# Exploring a nanobody against an Alteromonas AlpA family protein

The target is an AlpA family phage regulatory protein from Alteromonas, possibly a single domain of it: MTHIPHLKILRKSEVAETLGISLSGVREKTVHGLLPPFISLGPKKIGYLSHEIQAVISALSVGQGDEEIRKLISELVGKRKQYSEAITQSLFRPVGAEL

The starting binder is a 121-residue nanobody: QVQLVESGGGLVQAGGSLRLSCAASGYTDDFIIIGWFRQAPGKEREGVAAMLNVFRKLLYADSVKGRFTISRDKGKNTVYLQMDSLKPEDTATYYCAAFDNGDLNLEDAHWGQGTQVTVSS

Folding the sequences together gives this model.
Amino acid sequence: MTHIPHLKILRKSEVAETLGISLSGVREKTVHGLLPPFISLGPKKIGYLSHEIQAVISALSVGQGDEEIRKLISELVGKRKQYSEAITQSLFRPVGAEL
Amino acid sequence: QVQLVESGGGLVQAGGSLRLSCAASGYTDDFIIIGWFRQAPGKEREGVAAMLNVFRKLLYADSVKGRFTISRDKGKNTVYLQMDSLKPEDTATYYCAAFDNGDLNLEDAHWGQGTQVTVSS
Repeated sequence: MTHIPHLKILRKSEVAETLGISLSGVREKTVHGLLPPFISLGPKKIGYLSHEIQAVISALSVGQGDEEIRKLISELVGKRKQYSEAITQSLFRPVGAEL
Repeated sequence: QVQLVESGGGLVQAGGSLRLSCAASGYTDDFIIIGWFRQAPGKEREGVAAMLNVFRKLLYADSVKGRFTISRDKGKNTVYLQMDSLKPEDTATYYCAAFDNGDLNLEDAHWGQGTQVTVSS
């Protein structure tokens, strides 16, 4: 079974607090590809995946620049399908292991 | 704080239908997953149907595909499980569960108290 990262949803204000920037800073970085794309949670509701935000923080902590961060974000987004599949496997295990 | 209340269970003849409801309160609308699980006596709890809100995806166990439908009331915090063409093997306690973090540990989910569904032959 593939390990699932800790999937926690952060609101924009929580991302701003975590990064130590303004709400407009979160929006600007997101638009310029320096934060992962948000996820729609419903009408007028968005969120960010916590593990993706933590990956960006880790990249920043070692001095990676904008292009390195954009590449990282592309890789993170590419993994989202894998997380969906792993969640499916975790929730709906094959019946053959019943007591 | 977070509370899930199931309703709509009962006794029904094989081939019949029931509609379960799960009313949610005291939460932030950030659920990663909300769905239905069931447990028959002497068996492990199993997933029946789920909404992966984070990926806007519906999941069904193979044993219920085509017979059960999960849905959500728009603008309300109520999730439904429409159960059609019921079989005796569908007899179980049905639970609503919501996951508001990514650990997907069934013990960390918010669970309802359960509602009994009994399908007689």

The site includes an N-terminal stretch (Ile4 to Arg11), strand and loop residues between Ile39 and Leu49, and a helical face from Arg80 to Phe92. Numbering is sequential along each chain, with no antibody scheme. All structures, and all verdicts on binding, come from computation rather than measurement. Each mutant is compared with the parent sequence, the best design up to that point.

## 1. Positions 53, 54, 56 and 103

The starting nanobody has no reliable modelled placement on the target. What happens with Asn53Leu, Val54Ile and Arg56Gly in CDR2, plus Asp103Asn in CDR3?

Result: A predicted gain, and this mutant becomes the parent sequence. Ile54 rests against target Ile9 and Leu53 grazes target Ser40 and Leu41, while Gly56 and Asn103 make no lasting contact. Added hydrophobic surface may help, but no single mutation can be credited.

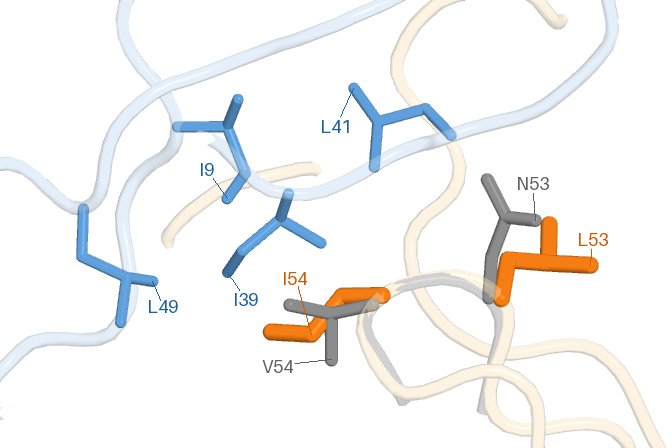
Val54Ile and Asn53Leu near target Ile9, Ile39, Leu41 and Leu49, with old side chains gray, new ones orange and target residues blue. The close-ups each come from a single predicted structure, whose polar contacts are dashed; the text counts only contacts that most of the models share.

## 2. Position 104

Leu104 in CDR3 lies against target Ile4. How does Leu104Asp fare?

Result: Predicted binding is essentially unchanged, so the parent sequence stays. Asp104 touches target Ile4 and His6 and hydrogen-bonds through its backbone to His3 and Ile4. These bonds may merely offset the loss of a hydrophobic side chain.

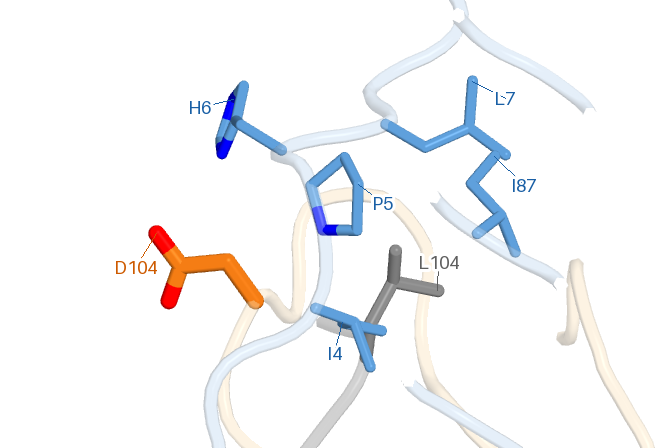
Leu104Asp with target Ile4, Pro5, His6, Leu7 and Ile87.

## 3. Position 104

What if Leu104Gly removes that same side chain from beside target Ile4?

Result: The mutation is predicted to strengthen binding greatly and is carried forward. The Gly104 backbone hydrogen-bonds to target Ser90. Binder Ile32 gains target Leu7 and Phe37 gains Leu91, although Ile33 loses Leu91. Binder Asn101 trades target Ile9 for a hydrogen bond to His6. Glycine's small size and flexibility probably let CDR3 settle differently.

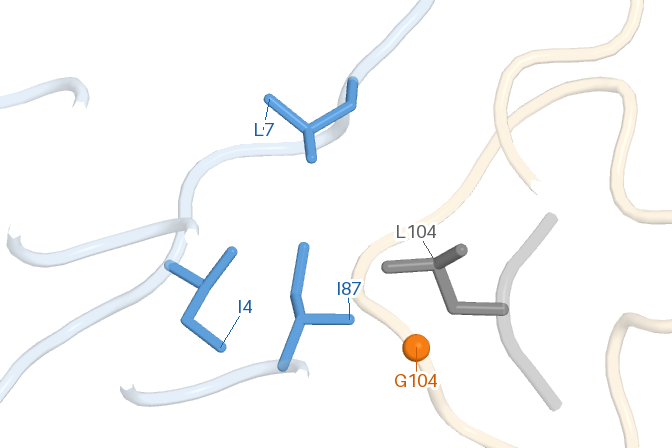
Leu104Gly with target Ile4, Leu7 and Ile87.

## 4. Position 54

Ile54 in CDR2 now contacts target Leu7 and Ile9. What does Ile54Tyr do?

Result: The mutant ranks far lower. Tyr54 meets target Ile39, Leu49 and Arg80 instead, and binder Ile32 also loses Leu7. The ring seems too large for the spot that isoleucine occupies.

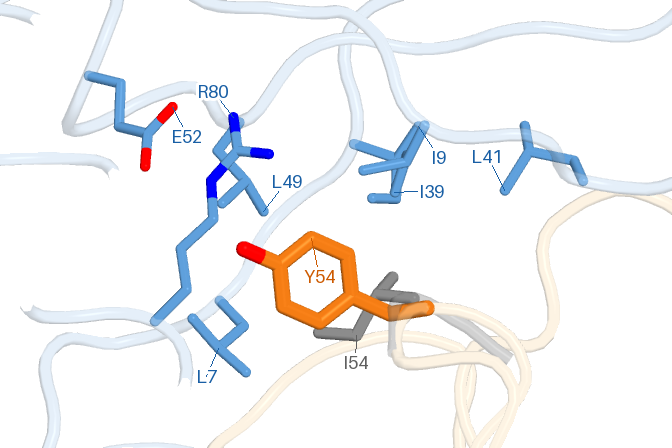
Ile54Tyr with target Leu7, Ile9, Ile39, Leu49 and Arg80.

## 5. Positions 33 and 100

Ile33 in CDR1 sits against target Ile87, and Asp100 in CDR3 brushes target Lys8. How do Ile33Leu and Asp100Thr perform together?

Result: A predicted loss. Leu33 contacts target Leu91 instead, and Thr100 skims Leu7. Binder Phe55, Phe99 and Gly104 lose their links to target Ile87, Leu91 and Ser90, respectively. The fit along the helix appears disturbed, though either mutation could be responsible.

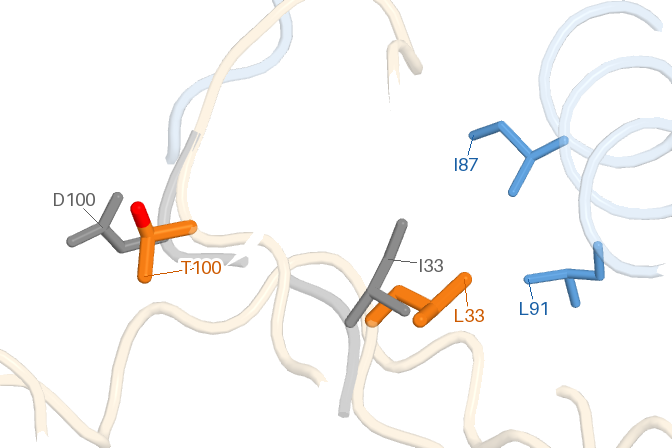
Ile33Leu and Asp100Thr with target Ile87 and Leu91.

## 6. Positions 32 and 99

Ile32 in CDR1 touches target Leu7, and Phe99 in CDR3 touches target Leu91. What follows from Ile32Leu with Phe99Ile?

Result: The pair is predicted to weaken binding. Leu32 keeps Leu7, but Ile99 has no stable partner. Binder Asn101 shifts from target His6 to Ile9, Asn105 bonds to His6 in its place, and Phe55 loses Arg80. Removing the ring from Leu91 is a plausible cause, though it is not tested alone.

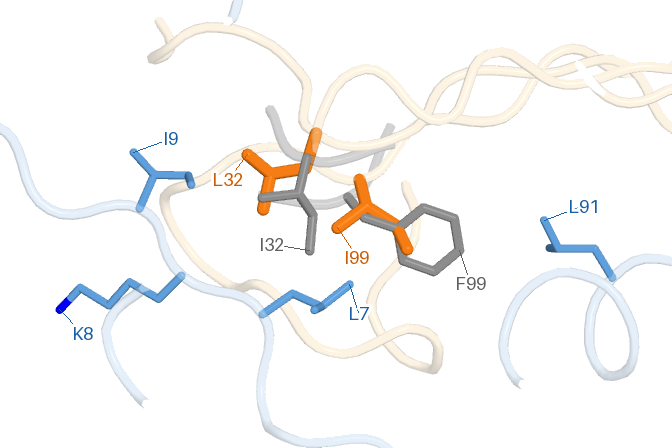
Ile32Leu and Phe99Ile with target Leu7, Lys8, Ile9 and Leu91.

## 7. Positions 58 and 59

In CDR2, Leu58 makes no consistent contact, while Leu59 lies on target Thr88 and Phe92. What is the effect of Leu58Thr and Leu59Pro?

Result: This mutant ranks higher and becomes the parent sequence. Thr58 stays clear of the target, and Pro59 keeps both of leucine's partners. Binder Ile54 adds target Leu49, and Phe55 adds Leu7. Proline may steady CDR2, but its share cannot be separated from threonine's.

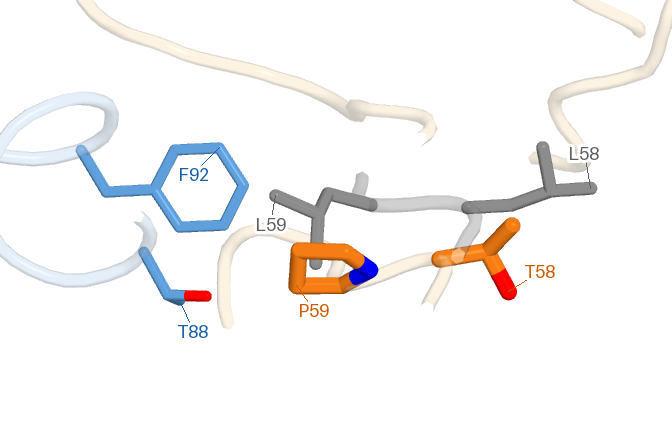
Leu59Pro and Leu58Thr with target Thr88 and Phe92.

## 8. Position 29

Asp29 in CDR1 forms salt bridges with target Arg11 and Lys45. How does Asp29Gln compare?

Result: A predicted gain, which is carried forward. Gln29 only grazes target Lys8, so its own contacts do not explain the outcome. In later modelling, binder Asp30 pairs with Arg11 and Lys45, suggesting that one aspartate here is enough.

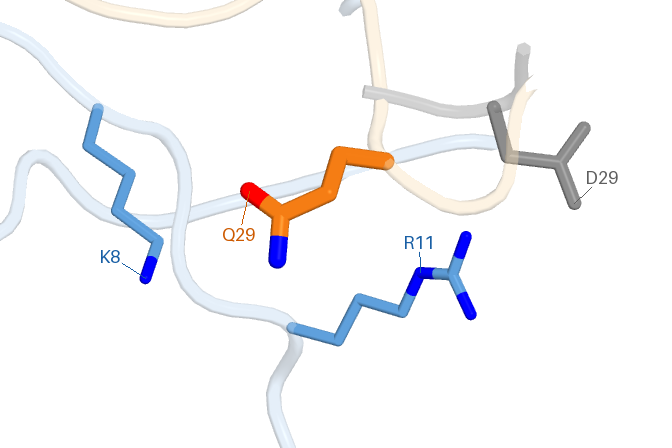
Asp29Gln with target Lys8 and Arg11, the old binder overlaid on the new pose.

## 9. Position 55

Phe55 in CDR2 nestles among target Leu7, Arg80, Tyr83, Ser84 and Ile87. What comes of Phe55His?

Result: A large predicted loss. His55 reaches only target Arg80, Lys81 and Ser84, and binder Ile54 loses Ile9. The smaller, more polar ring is probably a poor match for the hydrophobic surface of Leu7, Tyr83 and Ile87.

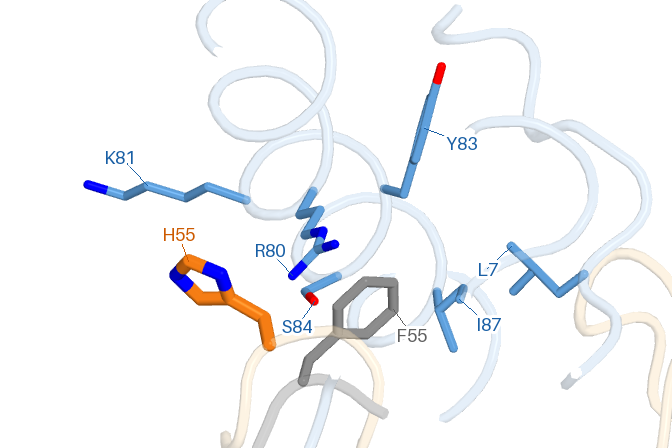
Phe55His with target Leu7, Arg80, Lys81, Tyr83, Ser84 and Ile87.

## 10. Positions 28 and 59

Thr28 in CDR1 has no regular partner, and Pro59 rests on target Thr88 and Phe92. Where do Thr28Val and Pro59Ala leave the design?

Result: It ranks lower. Val28 likewise finds no partner, Ala59 retains only Phe92, and binder Asp30 loses target Ile9. Alanine offers less surface and rigidity than proline, which may matter, although Val28 could also contribute.

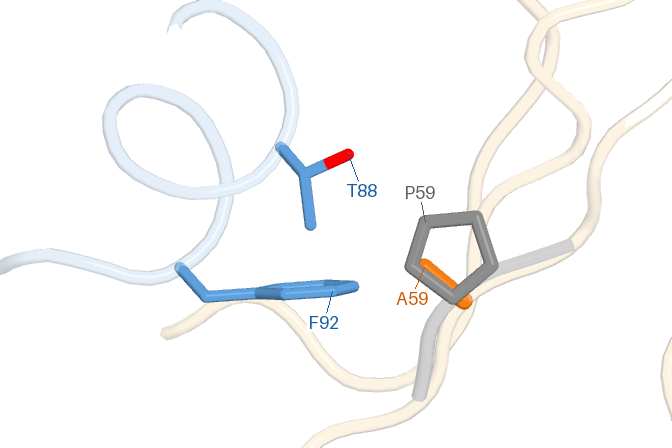
Pro59Ala with target Thr88 and Phe92.

## 11. Positions 102 and 104

In CDR3, Gly102 makes a backbone-to-backbone hydrogen bond with target Leu7, and Gly104 lightly touches target Ser90 and Leu91. What happens with Gly102Asp and Gly104Leu?

Result: They are predicted to weaken binding sharply. Asp102 lacks the backbone bond, and Leu104 leans on target Ile87. Binder Asp30 loses target Ile9, Ala61 loses Phe92, and Ile54 swaps Leu49 for Ile39. Leucine's return reverses the gainful mutation of mutant 3, so Asp102 need not be the main cause.

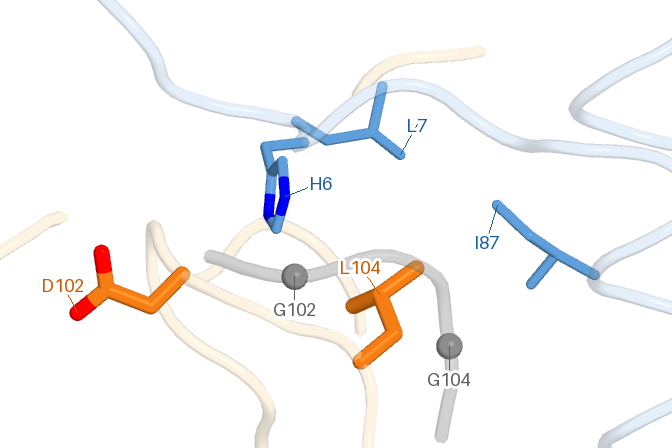
Gly102Asp and Gly104Leu with target His6, Leu7 and Ile87.

## 12. Positions 52, 55, 103 and 106

Binder Leu52 contacts target Ser84, Phe55 spans Leu7 and the helix, Asn103 touches Ile4, and Leu106 skims Leu91 and Val95. How do Leu52Asp, Phe55Glu, Asn103Gln and Leu106Phe fare?

Result: The combination ranks much lower. Asp52 hydrogen-bonds to Ser84, while Gln103 and Phe106 hold no contact. Glu55 touches only target Arg80, Lys81 and Ser84, and binder Ile54 leaves Ile9 and Leu49 for Arg80. The resemblance to His55 points to the missing phenylalanine, without isolating it.

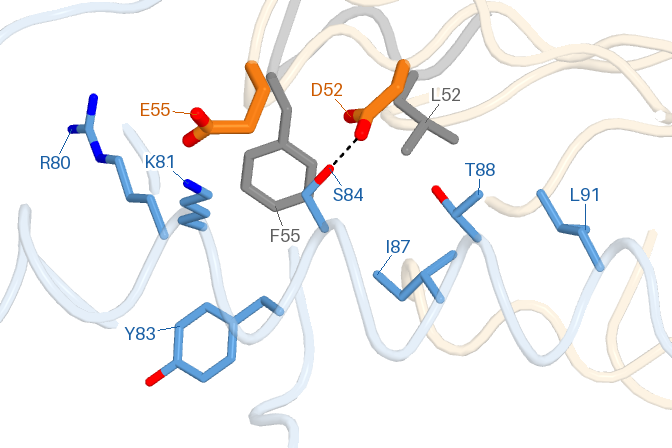
Phe55Glu and Leu52Asp with target Arg80, Lys81, Tyr83, Ser84 and Ile87.

## 13. Positions 52 and 99

Leu52 in CDR2 meets target Ser84, and Phe99 meets target Leu91. What do Leu52Tyr and Phe99Trp bring?

Result: The mutant ranks about level, and the parent sequence is retained. Tyr52 touches target Ser84, Ile87, Thr88 and Leu91 and hydrogen-bonds to Thr88, while Trp99 keeps Leu91. However, binder Phe55 loses Ile87 and Pro59 loses Thr88. Tyrosine may simply take over surface that its neighbours already covered.

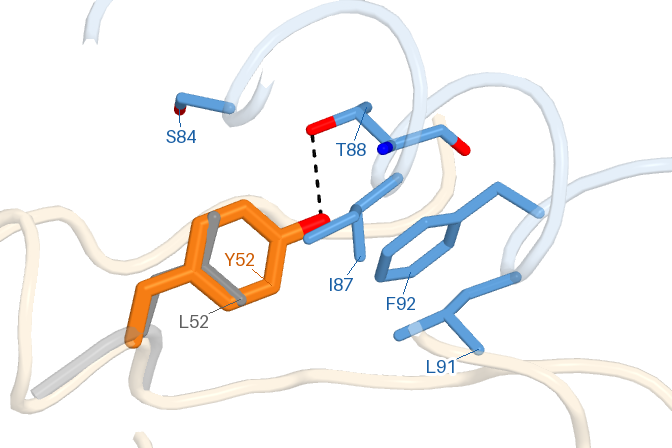
Leu52Tyr with target Ser84, Ile87, Thr88, Leu91 and Phe92.

## 14. Position 104

Gly104 sits at the edge of target Ser90 and Leu91. What does Gly104Arg do?

Result: Another large predicted loss. Arg104 lies against target His6, and binder Asn101 gains Ile9. As in mutant 11, binder Asp30, Ile54 and Ala61 lose target Ile9, Leu49 and Phe92, respectively. Bulk here seems to shift the whole nanobody.

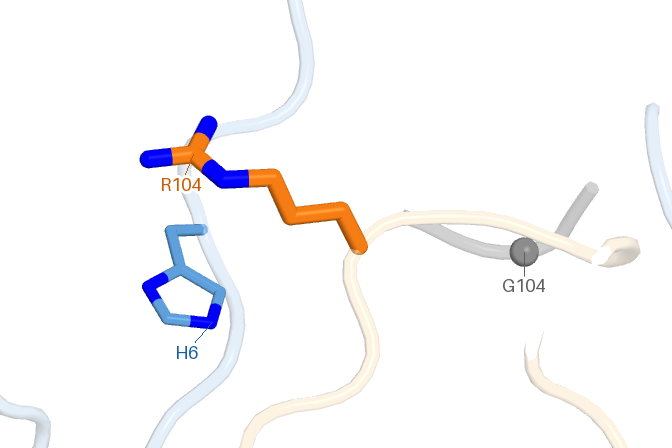
Gly104Arg with target His6, the old binder overlaid on the new pose.

## 15. Positions 55 and 105

Phe55 bridges target Leu7 and the helix, whereas Asn105 in CDR3 has no persistent contact. What follows from Phe55Val and Asn105Asp?

Result: The mutant ranks far below the parent sequence. Val55 keeps only target Arg80 and Ser84, Asp105 remains unengaged, and binder Ile54 exchanges target Ile9 for Ile39. Valine is probably too short to span the gap, though the added charge may play a part.

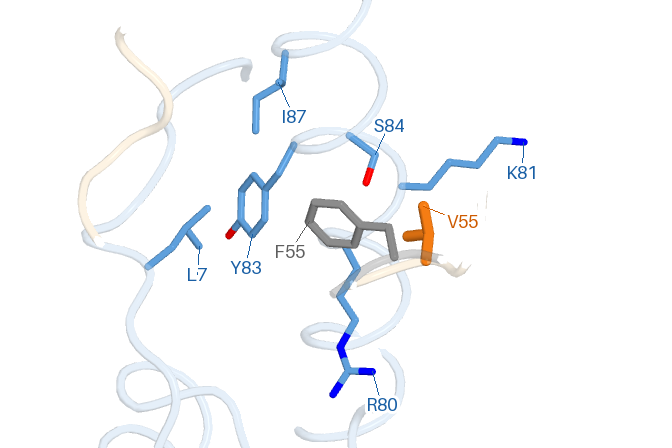
Phe55Val with target Leu7, Arg80, Tyr83, Ser84 and Ile87.

## 16. Position 55

How does Phe55Leu fare where the ring contacts target Leu7, Arg80, Tyr83, Ser84 and Ile87?

Result: It is predicted to weaken binding greatly. Leu55 touches just target Arg80 and Lys81. Binder Leu53 gains target Leu41, but Ile54 trades Ile9 for Arg80. Hydrophobicity alone appears insufficient without the size and flat shape of the phenyl ring.

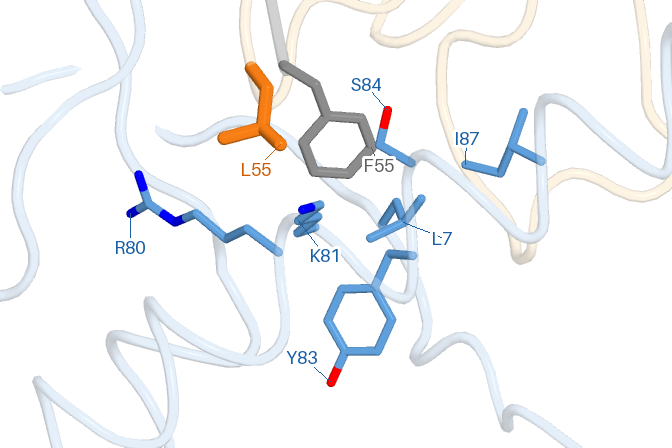
Phe55Leu with target Leu7, Arg80, Lys81, Tyr83, Ser84 and Ile87.

## The best design

Mutant 8 is the overall best, ranking far above the start with a confidently predicted interface. It carries Asp29Gln, Asn53Leu, Val54Ile, Arg56Gly, Leu58Thr, Leu59Pro, Asp103Asn and Leu104Gly.

Its sequence is: QVQLVESGGGLVQAGGSLRLSCAASGYTQDFIIIGWFRQAPGKEREGVAAMLLIFGKTPYADSVKGRFTISRDKGKNTVYLQMDSLKPEDTATYYCAAFDNGNGNLEDAHWGQGTQVTVSS

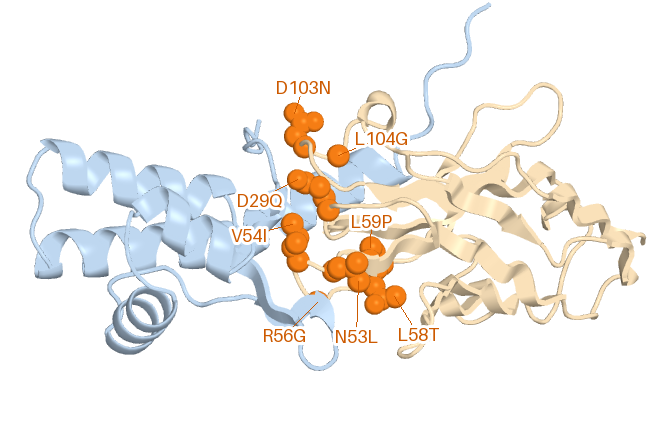
The whole final complex, with the target pale blue, the binder pale orange and side chains that differ from the start as orange spheres.

## What does this target want from a binder?

The predictions favor phenylalanine at binder position 55, joining target Leu7 to the helix around Tyr83 and Ile87. Beside it, they favor a compact hydrophobic residue, Ile54, against target Leu7, Ile9 and Leu49. At position 104 they prefer glycine to leucine, aspartate or arginine.

Other features have less direct support. Binder Pro59 and Ala61 cover target Phe92, while Phe37 and an aromatic residue at 99 cover Leu91. Binder Ile32, Asn101 and the Gly102 backbone hold the target's His6 to Lys8 stretch. Binder Asp30 answers the positive charges of target Arg11 and Lys45, with glutamine preferred to a second aspartate at 29.

The predictions argue against smaller or polar replacements at 55, tyrosine at 54 and bulk at 104. Extra contacts bring no expected benefit when they come at the cost of existing ones.